Researcher: The target is a PqqD family protein from an Anaerolineales bacterium.

Target sequence: MTSQLIPAPPAGVISRRLDNETILVSPDAGKIRVLNEVGSHIWQLINGQNNVAAIEAALTAHYNVAPEQVRQDVRAFLDDLTRRGLLEWQTVNTA

Starting nanobody, numbered sequentially along the chain: QVQLQESGGGLVQAGGSLRLSCAASGRTSSLRIVGWFRQAPGKEREFVAAIVLRNGFTYDADSVKGRFAISRDNAKNTVYLQMNSLKPEDTAVYYCAAVGPNRYDFSIDDLQYWGQGTQVTVSS

Modelled complex:
Amino acid sequence: MTSQLIPAPPAGVISRRLDNETILVSPDAGKIRVLNEVGSHIWQLINGQNNVAAIEAALTAHYNVAPEQVRQDVRAFLDDLTRRGLLEWQTVNTA
Amino acid sequence: QVQLQESGGGLVQAGGSLRLSCAASGRTSSLRIVGWFRQAPGKEREFVAAIVLRNGFTYDADSVKGRFAISRDNAKNTVYLQMNSLKPEDTAVYYCAAVGPNRYDFSIDDLQYWGQGTQVTVSS
């Protein structure tokens, strides 16, 4: 059994896509966060089924940017959302 | 540099309506999110409503949902809070607040600009 950490939207966080941006709302904290185009793309992949490596691979395939830069940017983005209460992490066993 | 000035507060009877205005001056093209907080006597300042200026997305706190509506007039650099069906518990000082160009988080801990506040008093 191999456990993986999977990022997922927290309960109670609302998201809305408008144009190339995504708006996240945390009602309890009265927080609104606007994600740019790249952040919106990452957020679309945060669905409880993609581990961090899968998110990194998808962005590397989509944007013509060095894989190491993608890894750094994705991990910084996920850490920031986690610190702000806009992301949770789930442990799932791979089959 | 941005300055925010609230207006439109006052005394109103329960069930009545008021429209608050938040006029922005200075480098207003840099603003991203504008909204309202309120503070009743003896209580913490709480979120009321906000609008994302670029795309018009609005969000209202549950306590005012369906009664208050935030809107904007970009030509006048002004954001409005229409307050309908007012209750005595809506009595508070209402503060306009905003974040600008390098900030995309609208929360009490991240706000760059605050107005001086306008008093709303709802009598029974």

Modeller: All structures and binding effects here are computed, so however plausible, they remain unmeasured predictions.

Researcher: What does F57Y+F106Y do? The binder's Phe57, in CDR2, lies against target Arg16, Leu18, Ile23 and Val25. Phe106, in CDR3, makes a backbone hydrogen bond with target Ile32.

Modeller: Predicted binding is greatly reduced, and no reliable pose emerges. Each ring gains a hydroxyl, which may be costly to bury, but either edit could be responsible.

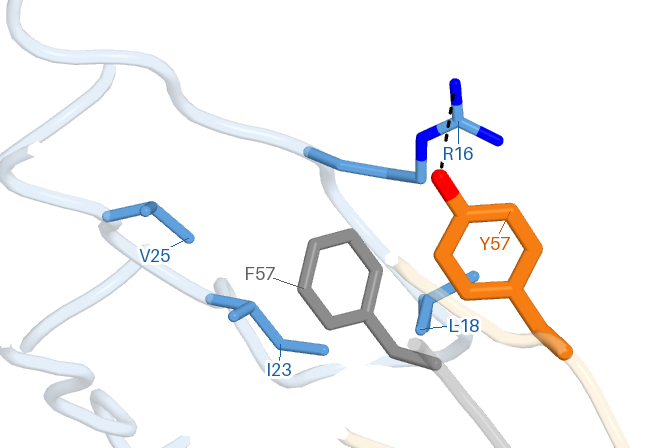
F57Y beside target Arg16, Leu18, Ile23 and Val25, with the old side chain gray, the new one orange and the target blue. Here and below, any dashes link polar atoms that lie close in one sampled model; only those that persist from model to model count as bonds in the text.

Researcher: And I33L+R54S+D105S? Ile33, in CDR1, grazes target Ile32 and Val34. Arg54 forms salt bridges with target Asp19 and Glu21, and Asp105 with target Arg33 and Arg84.

Modeller: The variant is inferior by the score, and its placement is uncertain. Serine cannot form salt bridges, so the lost charge pairing is a likely cause.

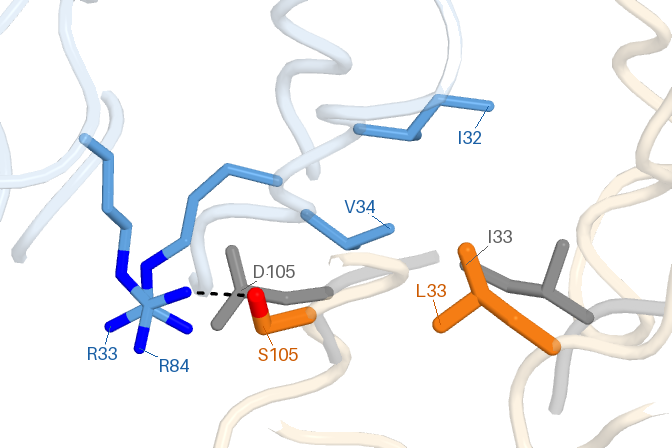
D105S and I33L with target Ile32, Arg33, Val34 and Arg84.

Researcher: What about N55R+F57N? Asn55 rests against target Leu18, and Phe57 covers the neighboring patch.

Modeller: The predicted effect is strongly negative, with no dependable pose. A small polar asparagine probably covers that largely hydrophobic patch poorly, though the arginine may contribute. The starting design stays the parent.

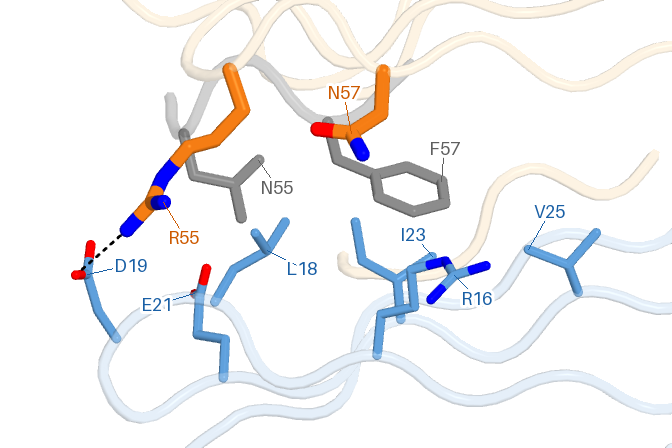
F57N and N55R with target Arg16, Leu18, Asp19, Glu21, Ile23 and Val25.

Researcher: Next is F57L+D105W+D110W. Phe57 reaches target Leu18 and Val25, and both aspartates pair with target Arg84.

Modeller: This is predicted to destabilize the complex severely, leaving the pose unresolved. Bulky neutral rings replace the acids facing a basic surface, and leucine covers less than phenylalanine. Either could hurt.

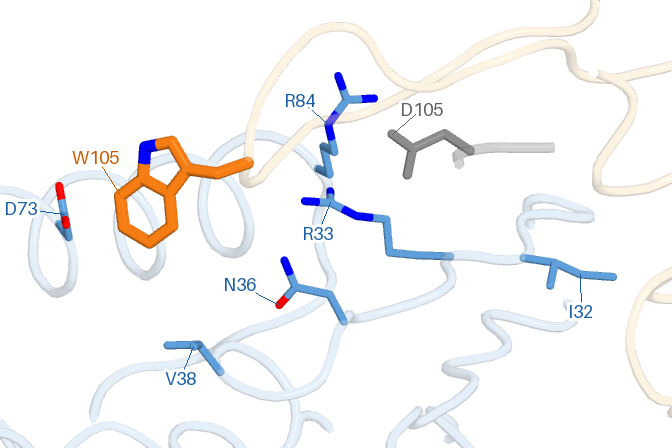
D105W, overlaid on the parent's pose, with target Ile32, Arg33, Asn36, Val38, Asp73 and Arg84.

Researcher: How does P101L+R103G fare? Neither of these CDR3 residues has a lasting target contact.

Modeller: Predicted binding is improved, and this becomes the parent. Leu101 still makes no lasting contact, and Gly103 only brushes target Arg33. The binder's Arg32 now meets target Val34, and its Ile33 settles against target Ile32 and Val34, although Tyr104 loses its backbone hydrogen bond to Val34. Perhaps the loop relaxes, or shedding a positive charge near target Arg33 helps.

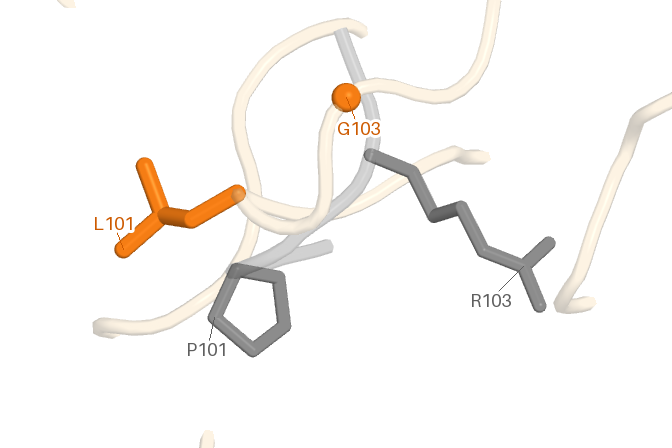
R103G and P101L, with no target residue close enough to be drawn.

Researcher: Then I33M+N55Y+S107G? Ile33 now contacts target Ile32 and Val34, Asn55 touches target Leu18, and Ser107 leans on target Lys31.

Modeller: The variant is superior by the score and takes over as parent. Tyr55 spreads across target Leu18, Asp19 and Glu21, hydrogen bonding to Glu21. Met33 keeps the same partners, and Gly107 skims target Gly30 and Lys31. Asp105 leaves target Lys31, while Tyr104 regains its backbone bond and nestles against target Val34. Tyrosine plausibly suits a spot that is part greasy, part acidic, but the edits share the credit.

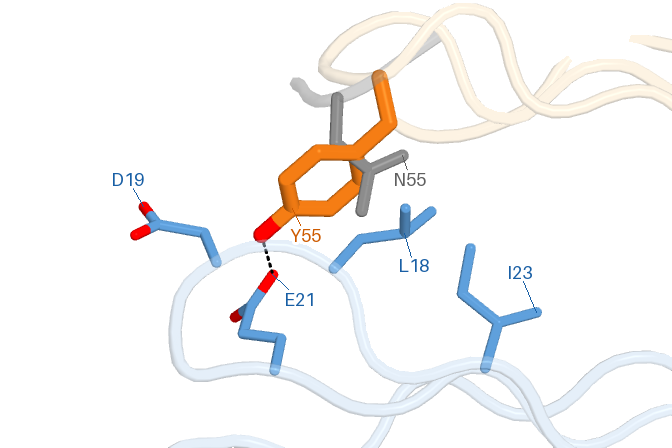
N55Y with target Leu18, Asp19, Glu21 and Ile23.

Researcher: What happens with R54K+D110Q? In this parent, Arg54 pairs with target Asp19, and Asp110 with target Arg84.

Modeller: The pair is predicted to diminish binding. Lys54 switches to target Glu21, and Gln110 hardly reaches Arg84. Neutral glutamine forfeits a salt bridge, and lysine may be an imperfect stand-in for arginine.

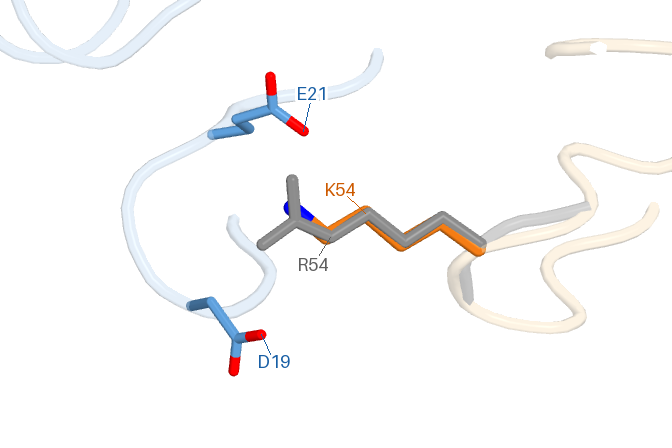
R54K with target Asp19 and Glu21.

Researcher: And Y59R+D105E+F106I? Tyr59, in CDR2, lies over target Ile14, Val25 and Pro27. Asp105 bridges target Arg33 and Arg84, and Phe106 bonds to the backbone of target Ile32.

Modeller: Predicted binding drops sharply, and the pose shifts. Arg59 touches target Val25 and Ile32 and bonds to the backbone of Ser26 and Pro27. Glu105 keeps Arg33 but approaches the target's like-charged Asp80. Ile106 bonds to target Val34 instead, and Phe57 loses target Leu18. The CDR3 backbone pairing seems to slip along the target's strand.

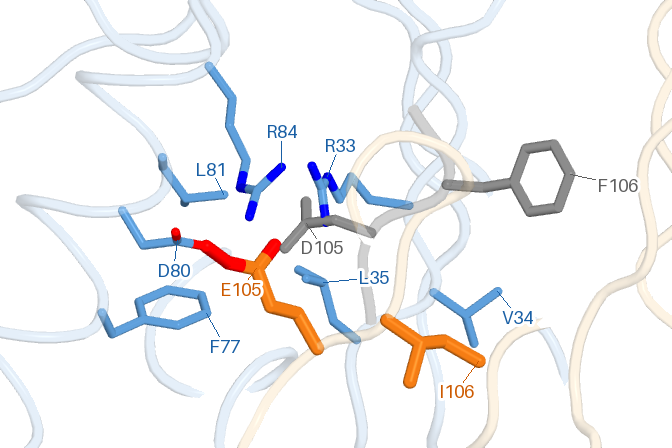
D105E and F106I, with the old binder overlaid on the new pose, beside target Arg33, Val34, Leu35, Phe77, Asp80, Leu81 and Arg84.

Researcher: What of Y55N+Y104R+D105L? Tyr55 covers target Leu18, Asp19 and Glu21, Tyr104 holds target Val34, and Asp105 pairs with target Arg33 and Arg84.

Modeller: It is far inferior by the score, with no trustworthy pose. Removing an acid and adding an arginine near the target's arginines probably works against the pairing, on top of losing both aromatic rings.

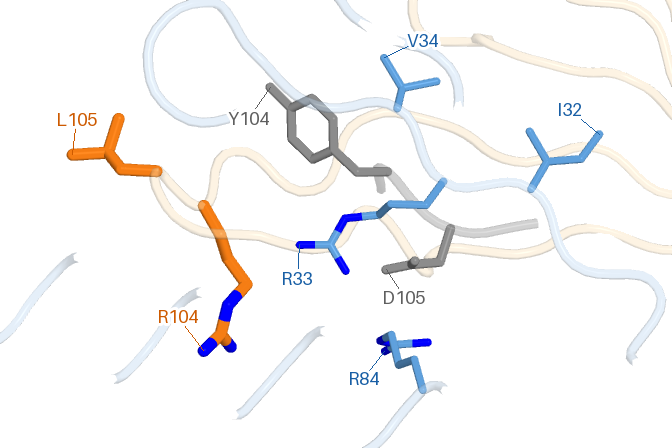
D105L and Y104R, overlaid on the parent's pose, with target Ile32, Arg33, Val34 and Arg84.

Researcher: How about Y55I+Y104W? Tyr55 hydrogen bonds to target Glu21, and Tyr104 meets target Val34 through both packing and a backbone bond.

Modeller: The predicted effect is negative. Trp104 preserves the Val34 contacts and also reaches target Asn36. Ile55 touches target Leu18 and Ile23 but gives up Asp19 and Glu21, while the binder's Val52 loses Ile23. Hydrophobic contact alone may not be enough at position 55.

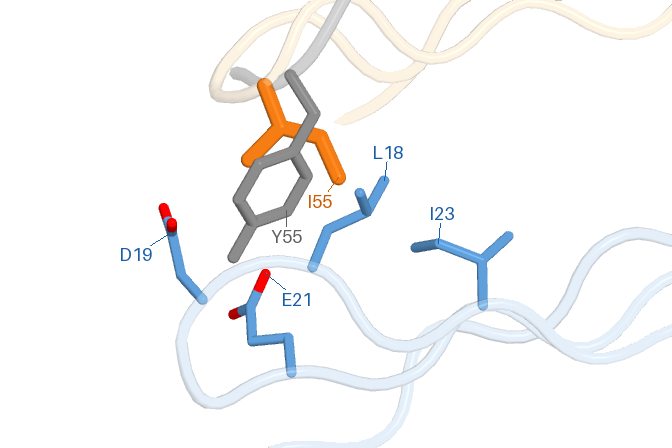
Y55I with target Leu18, Asp19, Glu21 and Ile23.

Researcher: Next, Y59P+Y104I+D105L. The tyrosines cover the target's Ile14, Val25 and Pro27 patch and its Val34, respectively, and Asp105 pairs with its arginines.

Modeller: Predicted binding is much reduced. Pro59 touches target Val25 and Ile32, abandoning Ile14 and Pro27. Ile104 keeps the backbone bond but leans toward target Arg33. Leu105 still contacts both arginines, without salt bridges, and binder Asp62 nears target Asp28. Lost coverage and poorer charge matching probably add up.

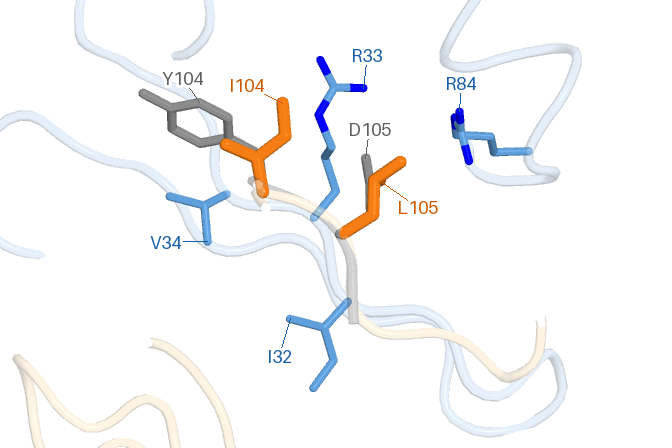
D105L and Y104I with target Ile32, Arg33, Val34 and Arg84.

Researcher: And Y55S+L101G+Y104G? Tyr55 spans target Leu18, Asp19 and Glu21, Leu101 has no lasting partner, and Tyr104 sits against target Val34.

Modeller: These edits are predicted to destabilize the complex greatly. Ser55 retains only Leu18, Gly101 makes no lasting contact, and Gly104 keeps just the backbone bond. Stripping away the rings likely buries less surface, and extra glycines may loosen CDR3.

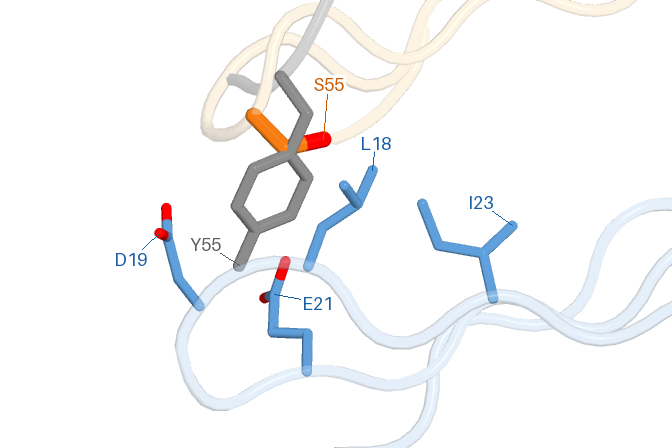
Y55S with target Leu18, Asp19, Glu21 and Ile23.

Researcher: What does Y55N+D105E give? Tyr55 bonds to target Glu21, and Asp105 to target Arg33 and Arg84.

Modeller: By the score, it is inferior to the parent. Glu105 keeps both salt bridges and adds one with target Lys31, as does Asp110. Asn55 holds only target Leu18, and Val52 loses target Ile23. The added charge pairs apparently fail to offset the missing tyrosine, though glutamate could carry its own cost.

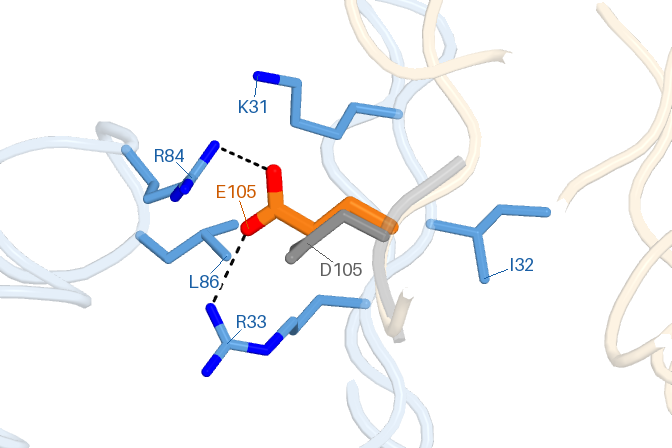
D105E with target Lys31, Ile32, Arg33, Arg84 and Leu86.

Researcher: Then Y59F+F106Y? Tyr59 contacts target Ile14, Val25 and Pro27, and Phe106 pairs its backbone with target Ile32.

Modeller: The predicted effect is heavily negative, and the binder has no settled placement. F106Y has now appeared twice with this result, suggesting that a hydroxyl fits badly there, but it is never tested alone.

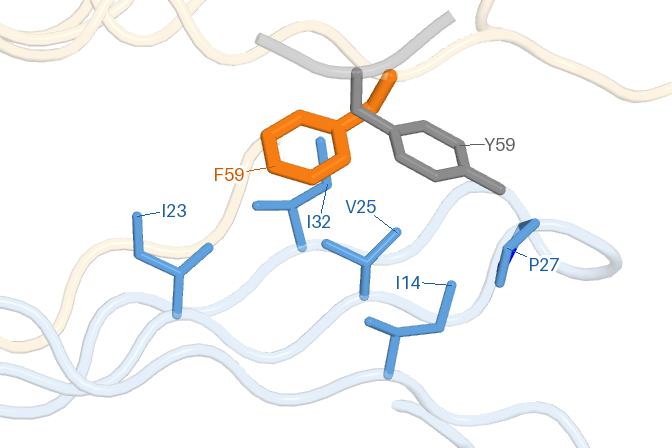
Y59F with target Ile14, Ile23, Val25, Pro27 and Ile32.

Researcher: What about Y55N+Y104K+G107D? The tyrosines engage the target's Leu18, Asp19 and Glu21 patch and its Val34, while Gly107 lightly touches target Gly30 and Lys31.

Modeller: Predicted binding is reduced. Asp107 gains salt bridges with target Lys31 and Arg84, but Asn55 again holds only Leu18. Lys104 keeps the backbone bond while lying against the target's like-charged Arg33. Here too, new salt bridges seem not to repay the lost aromatic contacts.

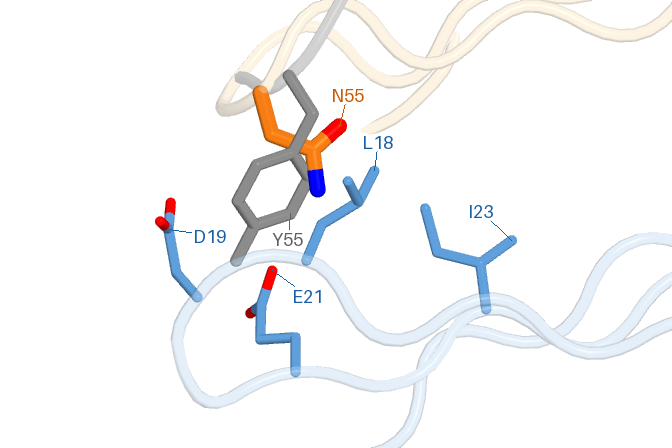
Y55N with target Leu18, Asp19, Glu21 and Ile23.

Researcher: And Y55M+Y59R+D105Y? Tyr55 bonds to target Glu21, Tyr59 covers target Ile14, Val25 and Pro27, and Asp105 bridges target Arg33 and Arg84.

Modeller: The combination is predicted to diminish binding drastically. Met55 touches target Leu18, Glu21 and Ile23 without a hydrogen bond. Arg59 keeps Val25 and bonds to the backbone of target Ser26, while Phe57 loses Leu18. Tyr105 hydrogen bonds to target Arg33 and Asp80, probably a poor substitute for salt bridges.

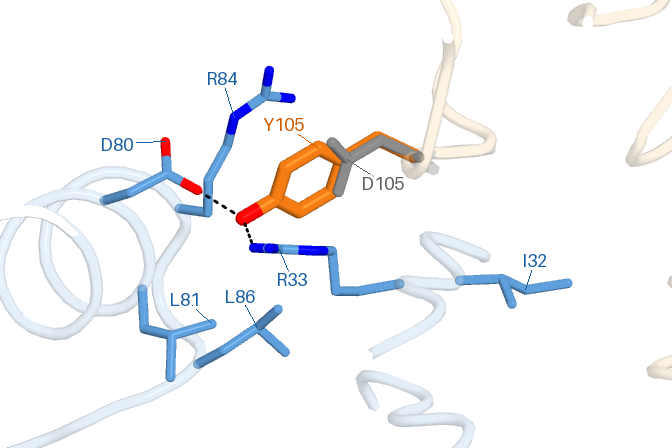
D105Y with target Ile32, Arg33, Asp80, Leu81, Arg84 and Leu86.

Researcher: How does M33V+Y104F fare? Met33 contacts target Ile32 and Val34, and Tyr104 both touches and bonds to Val34.

Modeller: It is far inferior by the score. Val33 only grazes Val34, Phe104 has no lasting contact, and Tyr59 loses target Pro27. Binder Arg32 gains a salt bridge with target Glu21, and Phe106 gains packing against target Ile32. Shorter valine may underfill its space, but the contacts leave unexplained why phenylalanine disengages.

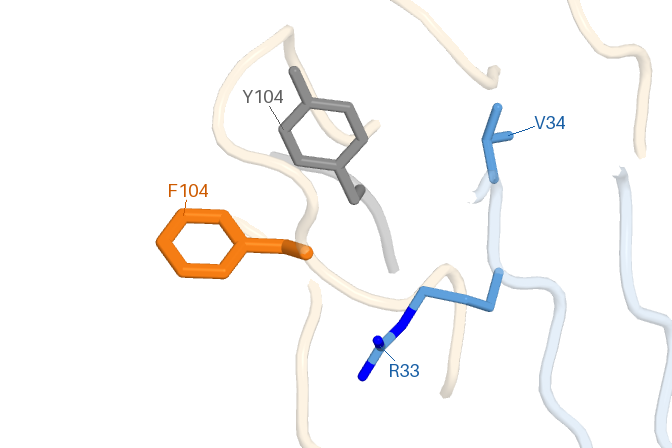
Y104F with target Arg33 and Val34.

Researcher: Which design is best overall?

Modeller: The parent carrying I33M+N55Y+P101L+R103G+S107G. Its predicted binding is greatly improved over the start, and its interface is modelled with confidence.

Final sequence: QVQLQESGGGLVQAGGSLRLSCAASGRTSSLRMVGWFRQAPGKEREFVAAIVLRYGFTYDADSVKGRFAISRDNAKNTVYLQMNSLKPEDTAVYYCAAVGLNGYDFGIDDLQYWGQGTQVTVSS

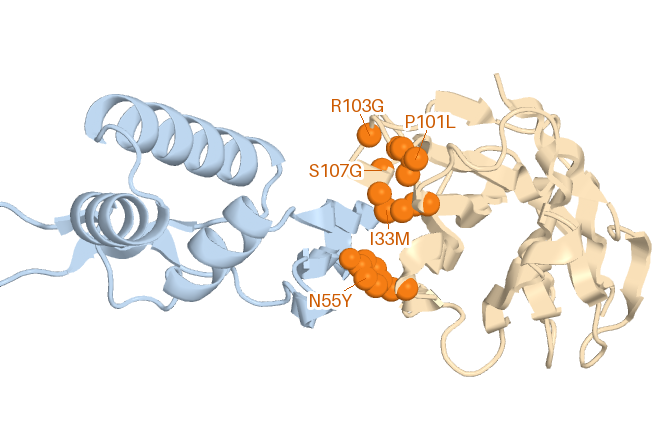
The final complex, with the target pale blue, the binder pale orange and the side chains that differ from the start as orange spheres.

Researcher: So what does this target want from a binder?

Modeller: The predictions favor aromatic coverage of its strands, flanked by matched charges, though combined edits make each position's share an inference. In CDR2, that means Phe57 over target Leu18, Ile23 and Val25, Tyr59 over Ile14, Val25 and Pro27, and Tyr55 reaching from Leu18 to a hydrogen bond with Glu21. Target Ile32 and Val34 suit a long hydrophobic side chain such as Met33, along with backbone pairing from Phe106 and Tyr104. The preferred charges are Arg54 facing target Asp19, Asp105 facing Arg33 and Arg84, and Asp110 facing Arg84. Leu101, Gly103 and Gly107 make little contact and may help through loop shape.

The predictions argue against neutralizing those aspartates, putting positive charge near target Arg33, adding a hydroxyl at binder position 106, and trading the interface tyrosines away, even when salt bridges are gained elsewhere.